A binder for the arginine-rich helices of BetI

The surface the binder covers is a run of helices on BetI, a bacterial transcriptional regulator of the HTH type. It is crowded with arginines, with a few greasy residues and a polar stretch set among them. The binder is a small protein of 80 residues. Both the structures and the verdicts on binding here are computed, from a model that scores predicted interfaces; nothing has been measured.

Target sequence, which may be one domain of the protein: MPKLGMQSIRRRQLIDATLEAINEVGMHDATIAQIARRAGVSTGIISHYFRDKNGLLEATMRDITSQLRDAVLNRLHALPQGSAEQRLQAIVGGNFDETQVSSAAMKAWLAFWASSMHQPMLYRLQQVSSRRLLSNLVSEFRRELPREQAQEAGYGLAALIDGLWLRAALSGKPLDKTRANSLTRHFITQHLPTD
Starting binder sequence: SSEVLSRMSEEDLRQTAKFVLSKNGQILLADETKEELIEIIIVQTFDIIVDEVIDFLRNNMPFLTEEELDEIEEDFYYPQ

Co-folded model of the target and the binder:
């Protein structure tokens, strides 16, 4: 664990304030002063521990990806004897967990993706997040498919998850979980052996 | 860096990958390549389990120095 020397309550307040600022005005218009005011801390504390908005965005995204991990893990732990199909659906379900599809979370993810193209530390975090999703999916597909086919199915399912998520984020409406689950289930069954 | 992991034997990497995947409720299959094992270890060691994975390595891979464990730990936070 990184040693930040900051109380966990203050860190939580800053992450929540960052999410609120991004949700209300977007990453570009959010300022350190606005975030500090929302969190009830000085701008000096933010400068000392996080340096700038990209540091706050990184901390926020590490928290969101930790919640994503927990959402996936909790679902997988409910299915220790589950088939590949059932466990793939559980991974999909974790990616559409309420922690990942709220308005604030979606706007934070979009800001993160855009910023990661120009900020090396954010790029590395984005790459880990992307590679982690693929690794989770491929690991389950490998139970039924040879290596190359599992890699292709995993890549396709990751793209479908991201695409469904992105379309919901850009629509301004909540993710249609019934449609998302139906489309991803269909993809999964098409890529698993019939026998 | 992943250079330390690359110097480990395939058997030791397989034991490590199995430990890491168990934290996700996932299992390791027998035919992963050395490169695939390293990828699994790096990307599936989430921030919350970094200390557990480092402790596993310290206890089960006594040939690793504390300096090498620090290099591996950095790879978990900042993979290349």
């Amino acid at each position: 664990m990184p040693k930040l020397g900051m109380q966990s309550i203050r860190r939580r307040q800053l992450i929540d304030a960052t999410l609120e600022a991004i949700n209300e005005v977007g990453m570009h218009d959010a300022t350190i002063a606005q975030i500090a005011r929302r969190a009830g801390v000085s701008t000096g504390i933010i400068s000392h521990y996080f340096r700038d908005k990209n540091g706050l965005l990184e901390a926020t995204m590490r928290d969101i990806t930790s919640q994503l991990r927990d959402a996936v893990l909790n679902r997988l732990h409910a299915l220790p004897q589950g088939s590949a199909e059932q466990r793939l659906q559980a991974i999909v379900g974790g990616n559409f967990d309420e922690t990942q599809v709220s308005s604030a979370a979606m706007k934070a993810w979009l800001a993160f993706w855009a910023s990661s193209m120009h900020q090396p530390m954010l790029y590395r975090l984005q790459q880990v997040s992307s590679r982690r999703l693929l690794s989770n999916l491929v690991s389950e597909f490998r139970r039924e498919l040879p290596r190359e086919q599992a890699q292709e199915a995993g890549y396709g399912l990751a793209a479908l998850i991201d695409g469904l998520w992105l379309r919901a984020a850009l629509s301004g409406k909540p993710l249609d979980k019934t449609r998302a689950n139906s489309l991803t289930r269909h993809f999964i069954t098409q890529h698993l052996p019939t026998d | 860096s992943s250079e330390v992991l690359s110097r480990m034997s395939e058997e030791d990497l397989r034991q490590t990958a199995k430990f890491v995947l168990s934290k996700n409720g996932q299992i390791l299959l027998a035919d992963e390549t050395k490169e695939e094992l390293i990828e699994i270890i790096i990307v599936q060691t989430f921030d919350i389990i970094v200390d557990e994975v480092i402790d596993f390595l310290r206890n089960n891979m006594p040939f690793l120095t504390e300096e090498e464990l620090d290099e591996i730990e950095e790879d978990f936070y900042y993979p290349q």

The target's arginines in this patch include R62, R69, R87, R124, R131, R132, R142, R143 and R147. Its greasy residues include L73, L76, M121, L125 and V128, and its polar stretch runs through S135, N136, S139 and E140. In the starting model, the binder answers the arginines with acids: D31 pairs with R142 and R147, E36 with R147, E39 with R131, and D47 with R62. The binder's V43 lies against R131 and R132, while its Q44 hydrogen-bonds to S135 and N136. Each round below makes one or two mutations to the best design so far. A mutation is written as the old residue, its position in the binder and then the new residue.

1. Would you be so kind as to tell me whether the binder carrying K23R in helix 2 and T33L in a loop holds the target more tightly or more loosely than the starting design? Result: Much more loosely, by the model's prediction, so the starting design stays the best so far. Before the change, K23 makes only slight contact with the target's R69, L73 and H77, and T33 only grazes R147. Afterward the model finds no clear placement for either new side chain. Such light contacts don't explain so large a loss, and the two mutations can't be judged separately.

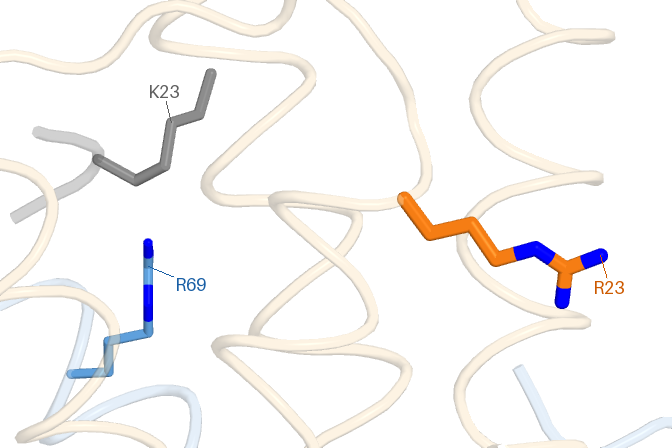
Close-up of K23R laid onto the earlier design's pose, with the old side chain in gray, the new one in orange and the target's R69 in blue. Here and below, any dashes link polar atoms that lie close in one sampled model; a bond that most other predictions lack is treated as absent in the text.

2. What's the binding outcome of Y77E, a mutation near the end of the binder, in helix 5? Result: A large improvement, as predicted, and Y77E is carried forward. Residue 77 hydrogen-bonds to the target's R62 through its own backbone, and that bond is there before and after. What changes is the side chain, from an aromatic ring to a negative charge. An acid plausibly suits a surface this rich in arginine, but the model lists no salt bridge from E77, so this is only an inference. Nearby, the binder's N24 now packs against L73 and D47 against R62, while F46 loses its packing on R132.

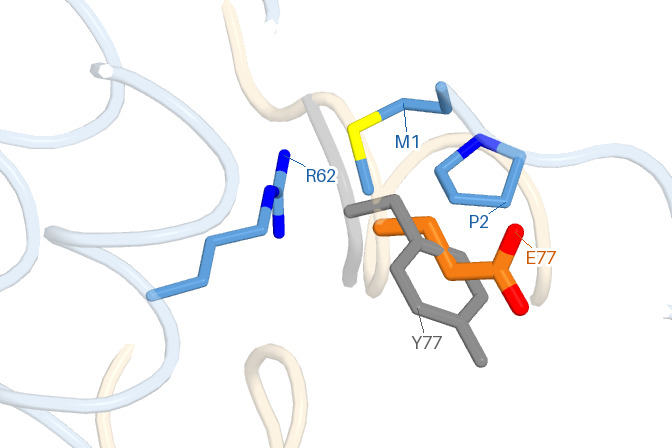
Close-up of Y77E with the target's M1, P2 and R62.

3. Does the E36H variant, changed in helix 3, bind the target more tightly than the best design so far? Result: No, far less tightly, according to the model; E36H is dropped. The binder's E36 forms a salt bridge with the target's R147, packs against it, and also hydrogen-bonds to Q151. With histidine in its place, the model no longer settles on a clear arrangement. The likely reason is charge: glutamate is reliably negative and can pair with arginine, while histidine is neutral or positive.

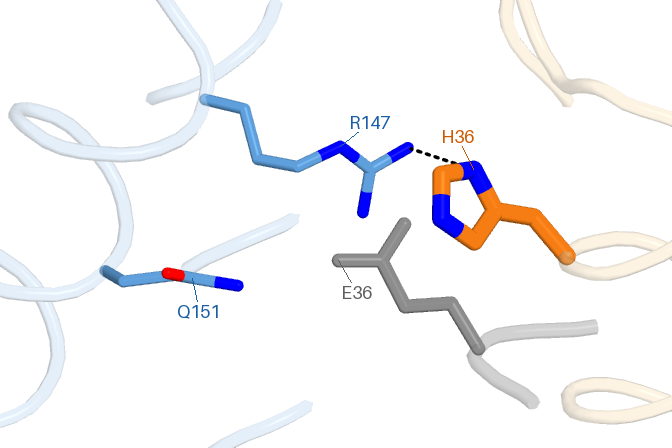
Close-up of E36H with the target's R147 and Q151.

4. Would you keep the L29Y variant, changed in the loop ahead of helix 3, or drop it? Result: Keep it; predicted binding improves, and L29Y joins the best design so far. The binder's L29 only packs against the target's R142. Y29 keeps that packing and adds a hydrogen bond from its side chain to the backbone of S139. Tyrosine probably suits this spot because it is both aromatic and polar, so it can cover the arginine and still form a hydrogen bond, which leucine cannot do with its side chain.

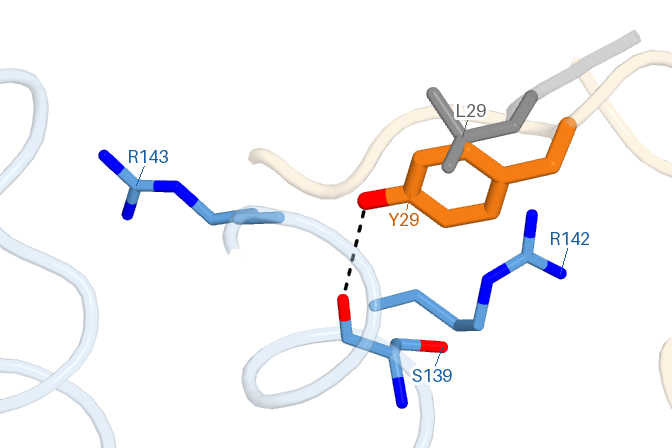
Close-up of L29Y with the target's S139, R142 and R143.

5. Might the variant with Q26N in a loop and E39Q in helix 3 be expected to bind the target more poorly? Result: Yes, much poorer binding is expected, and both mutations are dropped. The binder's Q26 hydrogen-bonds to the backbone of N136 and to E140, and packs on S139; its E39 forms a salt bridge with R131. Neither replacement has a clear placement in the new model. Asparagine is shorter than glutamine, and glutamine lacks glutamate's charge, so either change could plausibly hurt. Made together, they don't show which one does.

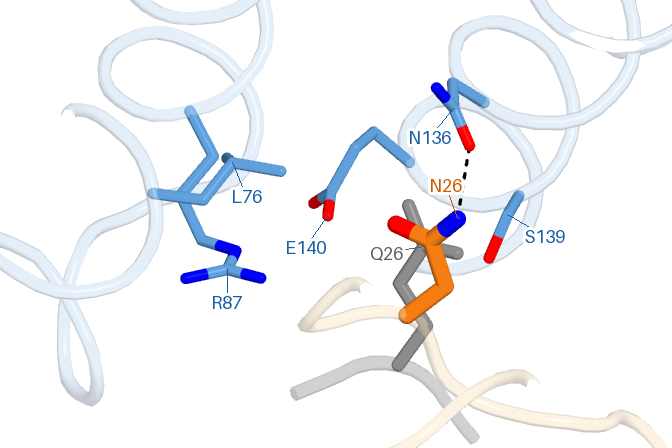
Close-up of Q26N with the target's L76, R87, N136, S139 and E140.

6. Would you kindly say whether I49L, in helix 4, together with P79N, in the tail, makes the binder hold on more tightly or more loosely? Result: Neither; it is predicted to bind about as well, so the best design so far stays as it is. L49 packs on the target's R69, which I49 only grazes, while N79 gives up the packing that P79 had on V128. Elsewhere, F46 gains packing on R124 and E77 loses its backbone hydrogen bond to R62. These gains and losses may roughly cancel, though the pair hides what each mutation does alone.

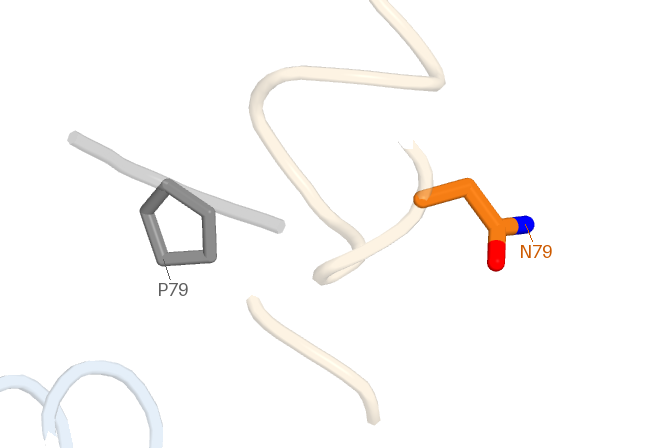
Close-up of P79N with the old binder laid onto the new pose; no target residue is close enough to be drawn.

7. What's the outcome of V43D, a mutation in helix 3? Result: A large reduction in predicted binding, and V43D is dropped. The binder's V43 packs on the target's R131 and R132, and its backbone hydrogen-bonds to R132. With aspartate the model finds no convincing arrangement. An acid beside two arginines might sound attractive, but this position seems to depend on a greasy side chain, which a small charged one can't replace.

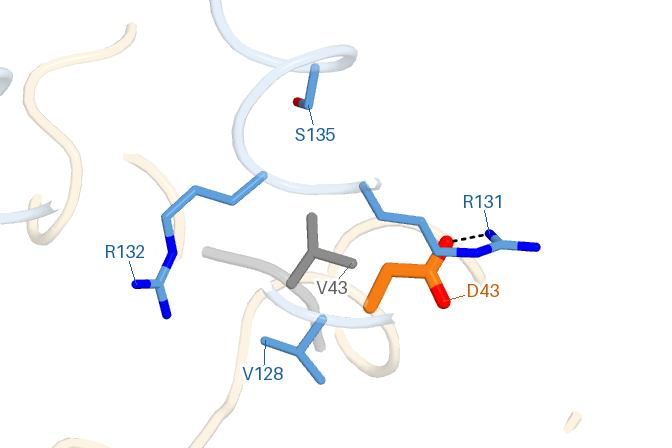
Close-up of V43D with the target's V128, R131, R132 and S135.

8. Does V43I, at the same place, bind the target more tightly than the best design so far? Result: No, just about as tightly in the model's view, so V43 stays. I43 keeps the packing on R131 and R132 and the backbone hydrogen bond to R132. The binder's Y29 also gains packing on S139, and E32 a salt bridge with R147, yet the prediction hardly moves. Valine and isoleucine are both greasy and similar in shape, which probably explains why either serves.

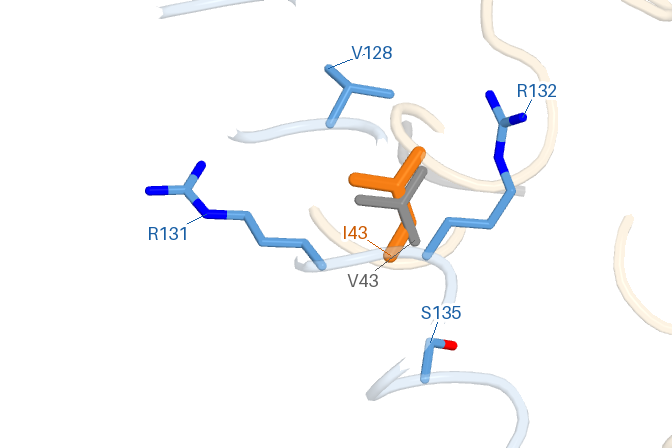
Close-up of V43I with the target's V128, R131, R132 and S135.

9. Would you keep D47L, a mutation in the loop after helix 3, or drop it? Result: Drop it; predicted binding suffers badly. The binder's D47 forms a salt bridge with the target's R62, whereas L47 packs on R62 and T65. Y29 also gains packing on R143, and I48 on S66. More packing doesn't rescue the design, and the likeliest cost is the lost charge pairing with R62.

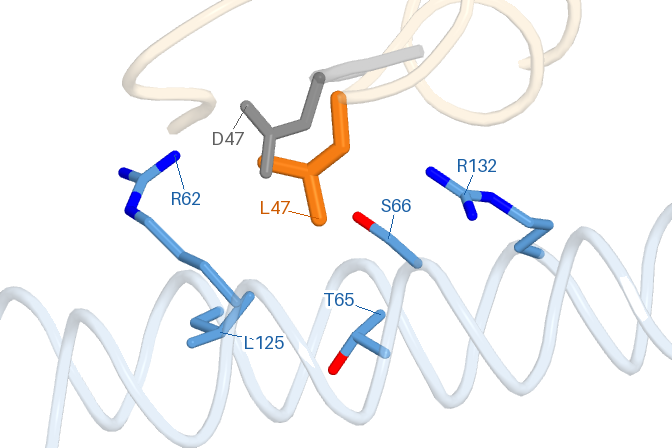
Close-up of D47L with the target's R62, T65, S66, L125 and R132.

10. Might I40L, in helix 3, together with I48G, in the loop after it, be expected to weaken binding? Result: No; the variant is predicted to bind better, and both mutations are carried forward. Residue 40 only grazes the target's S135, before and after. I48 packs on R69 and R132, while G48 has no side chain to do so and merely touches R69. Around them, V43 gains packing on V128, and D47 trades its salt bridge with R62 for a hydrogen bond to T65. Glycine may give the loop more freedom, but the contacts don't decide the matter, and neither mutation can claim the gain alone.

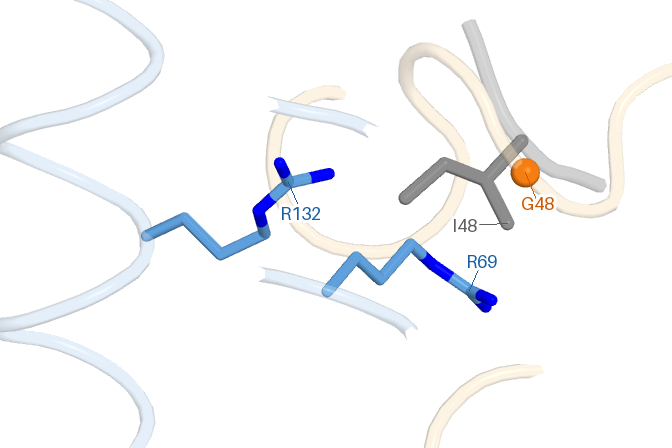
Close-up of I48G with the target's R69 and R132.

11. Could you tell me whether D47L, tried again on this newer design, binds more tightly or more loosely? Result: Neither; the model expects about the same binding, and D47 stays. This time D47 starts with a hydrogen bond to the target's T65 and packing on S66, not a salt bridge with R62. L47 packs on R62 and T65, and Y78 gains packing on R62. With no salt bridge left to lose, the swap probably costs less than it did in round 9.

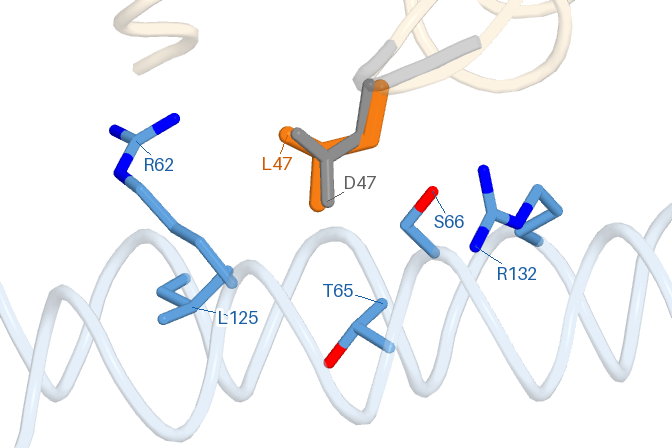
Close-up of D47L in the newer design, with the target's R62, T65, S66, L125 and R132.

12. What does N24F, in helix 2, do to binding? Result: It brings a predicted reduction, and it is dropped. Both N24 and F24 pack on the target's L73 and hydrogen-bond to R87 through the backbone. Only N24 also hydrogen-bonds to N136. Phenylalanine's side chain can't form that kind of bond, which is the likely cost. V43 also exchanges its packing on V128 for a backbone hydrogen bond to R132.

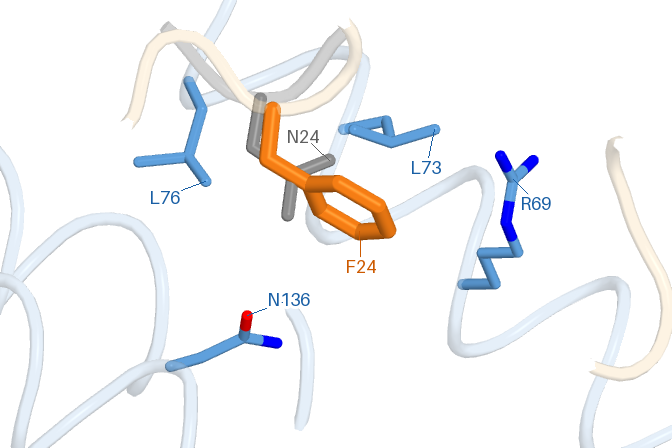
Close-up of N24F with the target's R69, L73, L76 and N136.

13. Does Y29D, in the loop ahead of helix 3, bind more tightly than the best design so far? Result: No, far less tightly, the model predicts, and Y29 stays. Y29 hydrogen-bonds to the backbone of the target's S139 and R143 and packs on R142. D29 keeps some packing on R142 and gains salt bridges with R142 and R147, but loses both hydrogen bonds. D47's bond to T65 goes too. The new charge pairs apparently don't make up for the lost aromatic, polar side chain.

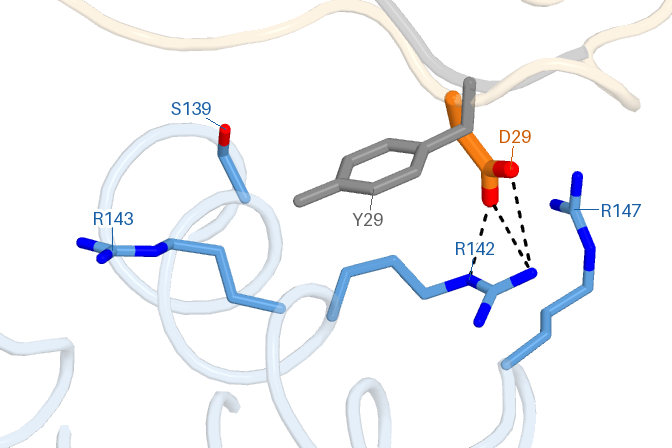
Close-up of Y29D with the target's S139, R142, R143 and R147.

14. Would you keep Y29E, in that same loop, combined with Q44E in helix 3, or drop the pair? Result: Drop it; predicted binding suffers greatly. Y29 has the contacts just described, and the binder's Q44 hydrogen-bonds to S135 and N136. Neither glutamate finds a clear placement. An acid at 29 also fares badly alone in round 13, so Y29E may well contribute, but the share due to Q44E remains unknown.

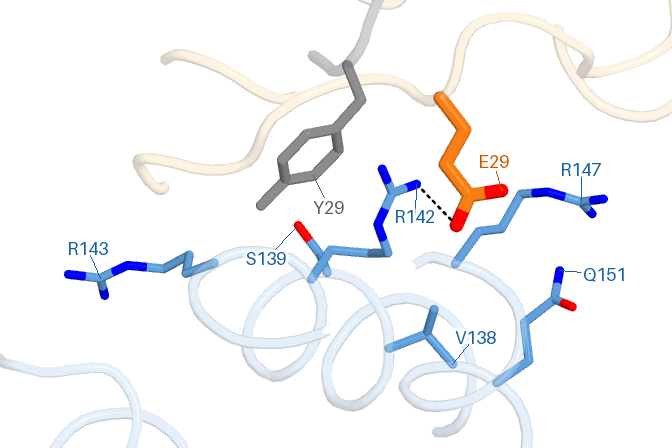
Close-up of Y29E with the target's V138, S139, R142, R143, R147 and Q151.

15. Might D31A, also in the loop ahead of helix 3, be expected to bind more poorly? Result: Yes, poorer binding is expected, and D31 stays. The binder's D31 forms salt bridges with the target's R142 and R147, while A31 only brushes R147. Y29 gains packing on R143 but loses its hydrogen bonds to the backbone of S139 and R143. Alanine has no charge to offer the arginines, which is the simplest explanation.

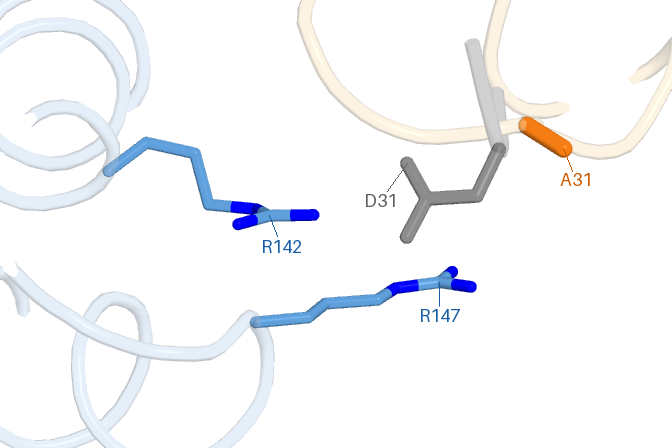
Close-up of D31A with the target's R142 and R147.

The best design overall is therefore the one from round 10, which carries Y77E, L29Y, I40L and I48G. It is predicted to bind far better than the starting design.

Final binder sequence: SSEVLSRMSEEDLRQTAKFVLSKNGQILYADETKEELIELIIVQTFDGIVDEVIDFLRNNMPFLTEEELDEIEEDFEYPQ

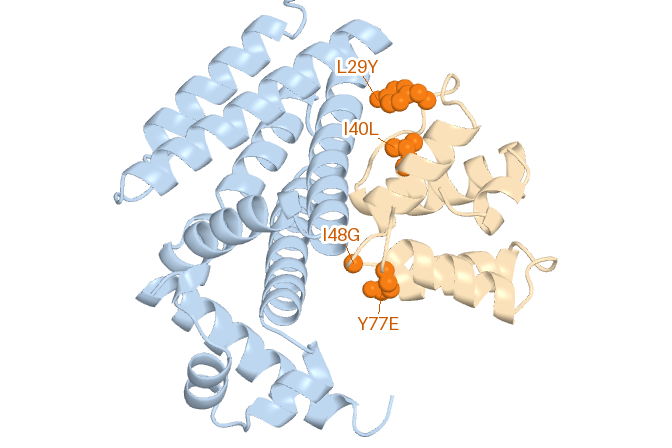
The whole final complex, with the target in pale blue, the binder in pale orange and the side chains that differ from the start as orange spheres.

What does this target want from a binder? The predictions favor acids placed where they meet its arginines. D31 facing R142 and R147, and E36 facing R147, have the clearest support; E39 facing R131 looks similar, but was tested only alongside Q26N. Negative charge isn't welcome everywhere, though. Position 29 favors tyrosine over leucine and over aspartate, and position 43 favors a greasy side chain, valine or isoleucine, over an acid. Position 24 favors asparagine, which can reach N136, over phenylalanine. Glutamate at 77 helps for reasons the contacts only hint at. At 47, an acid matters when it pairs with R62 and seems replaceable when it doesn't. Q26 and Q44 make polar contacts worth keeping, though neither was tested alone. The gain from I40L with I48G, and the loss from K23R with T33L, belong to the pairs and remain unexplained. Above all, the predictions advise against giving up an existing salt bridge for a neutral side chain, or a well-fitted side chain for one more charge.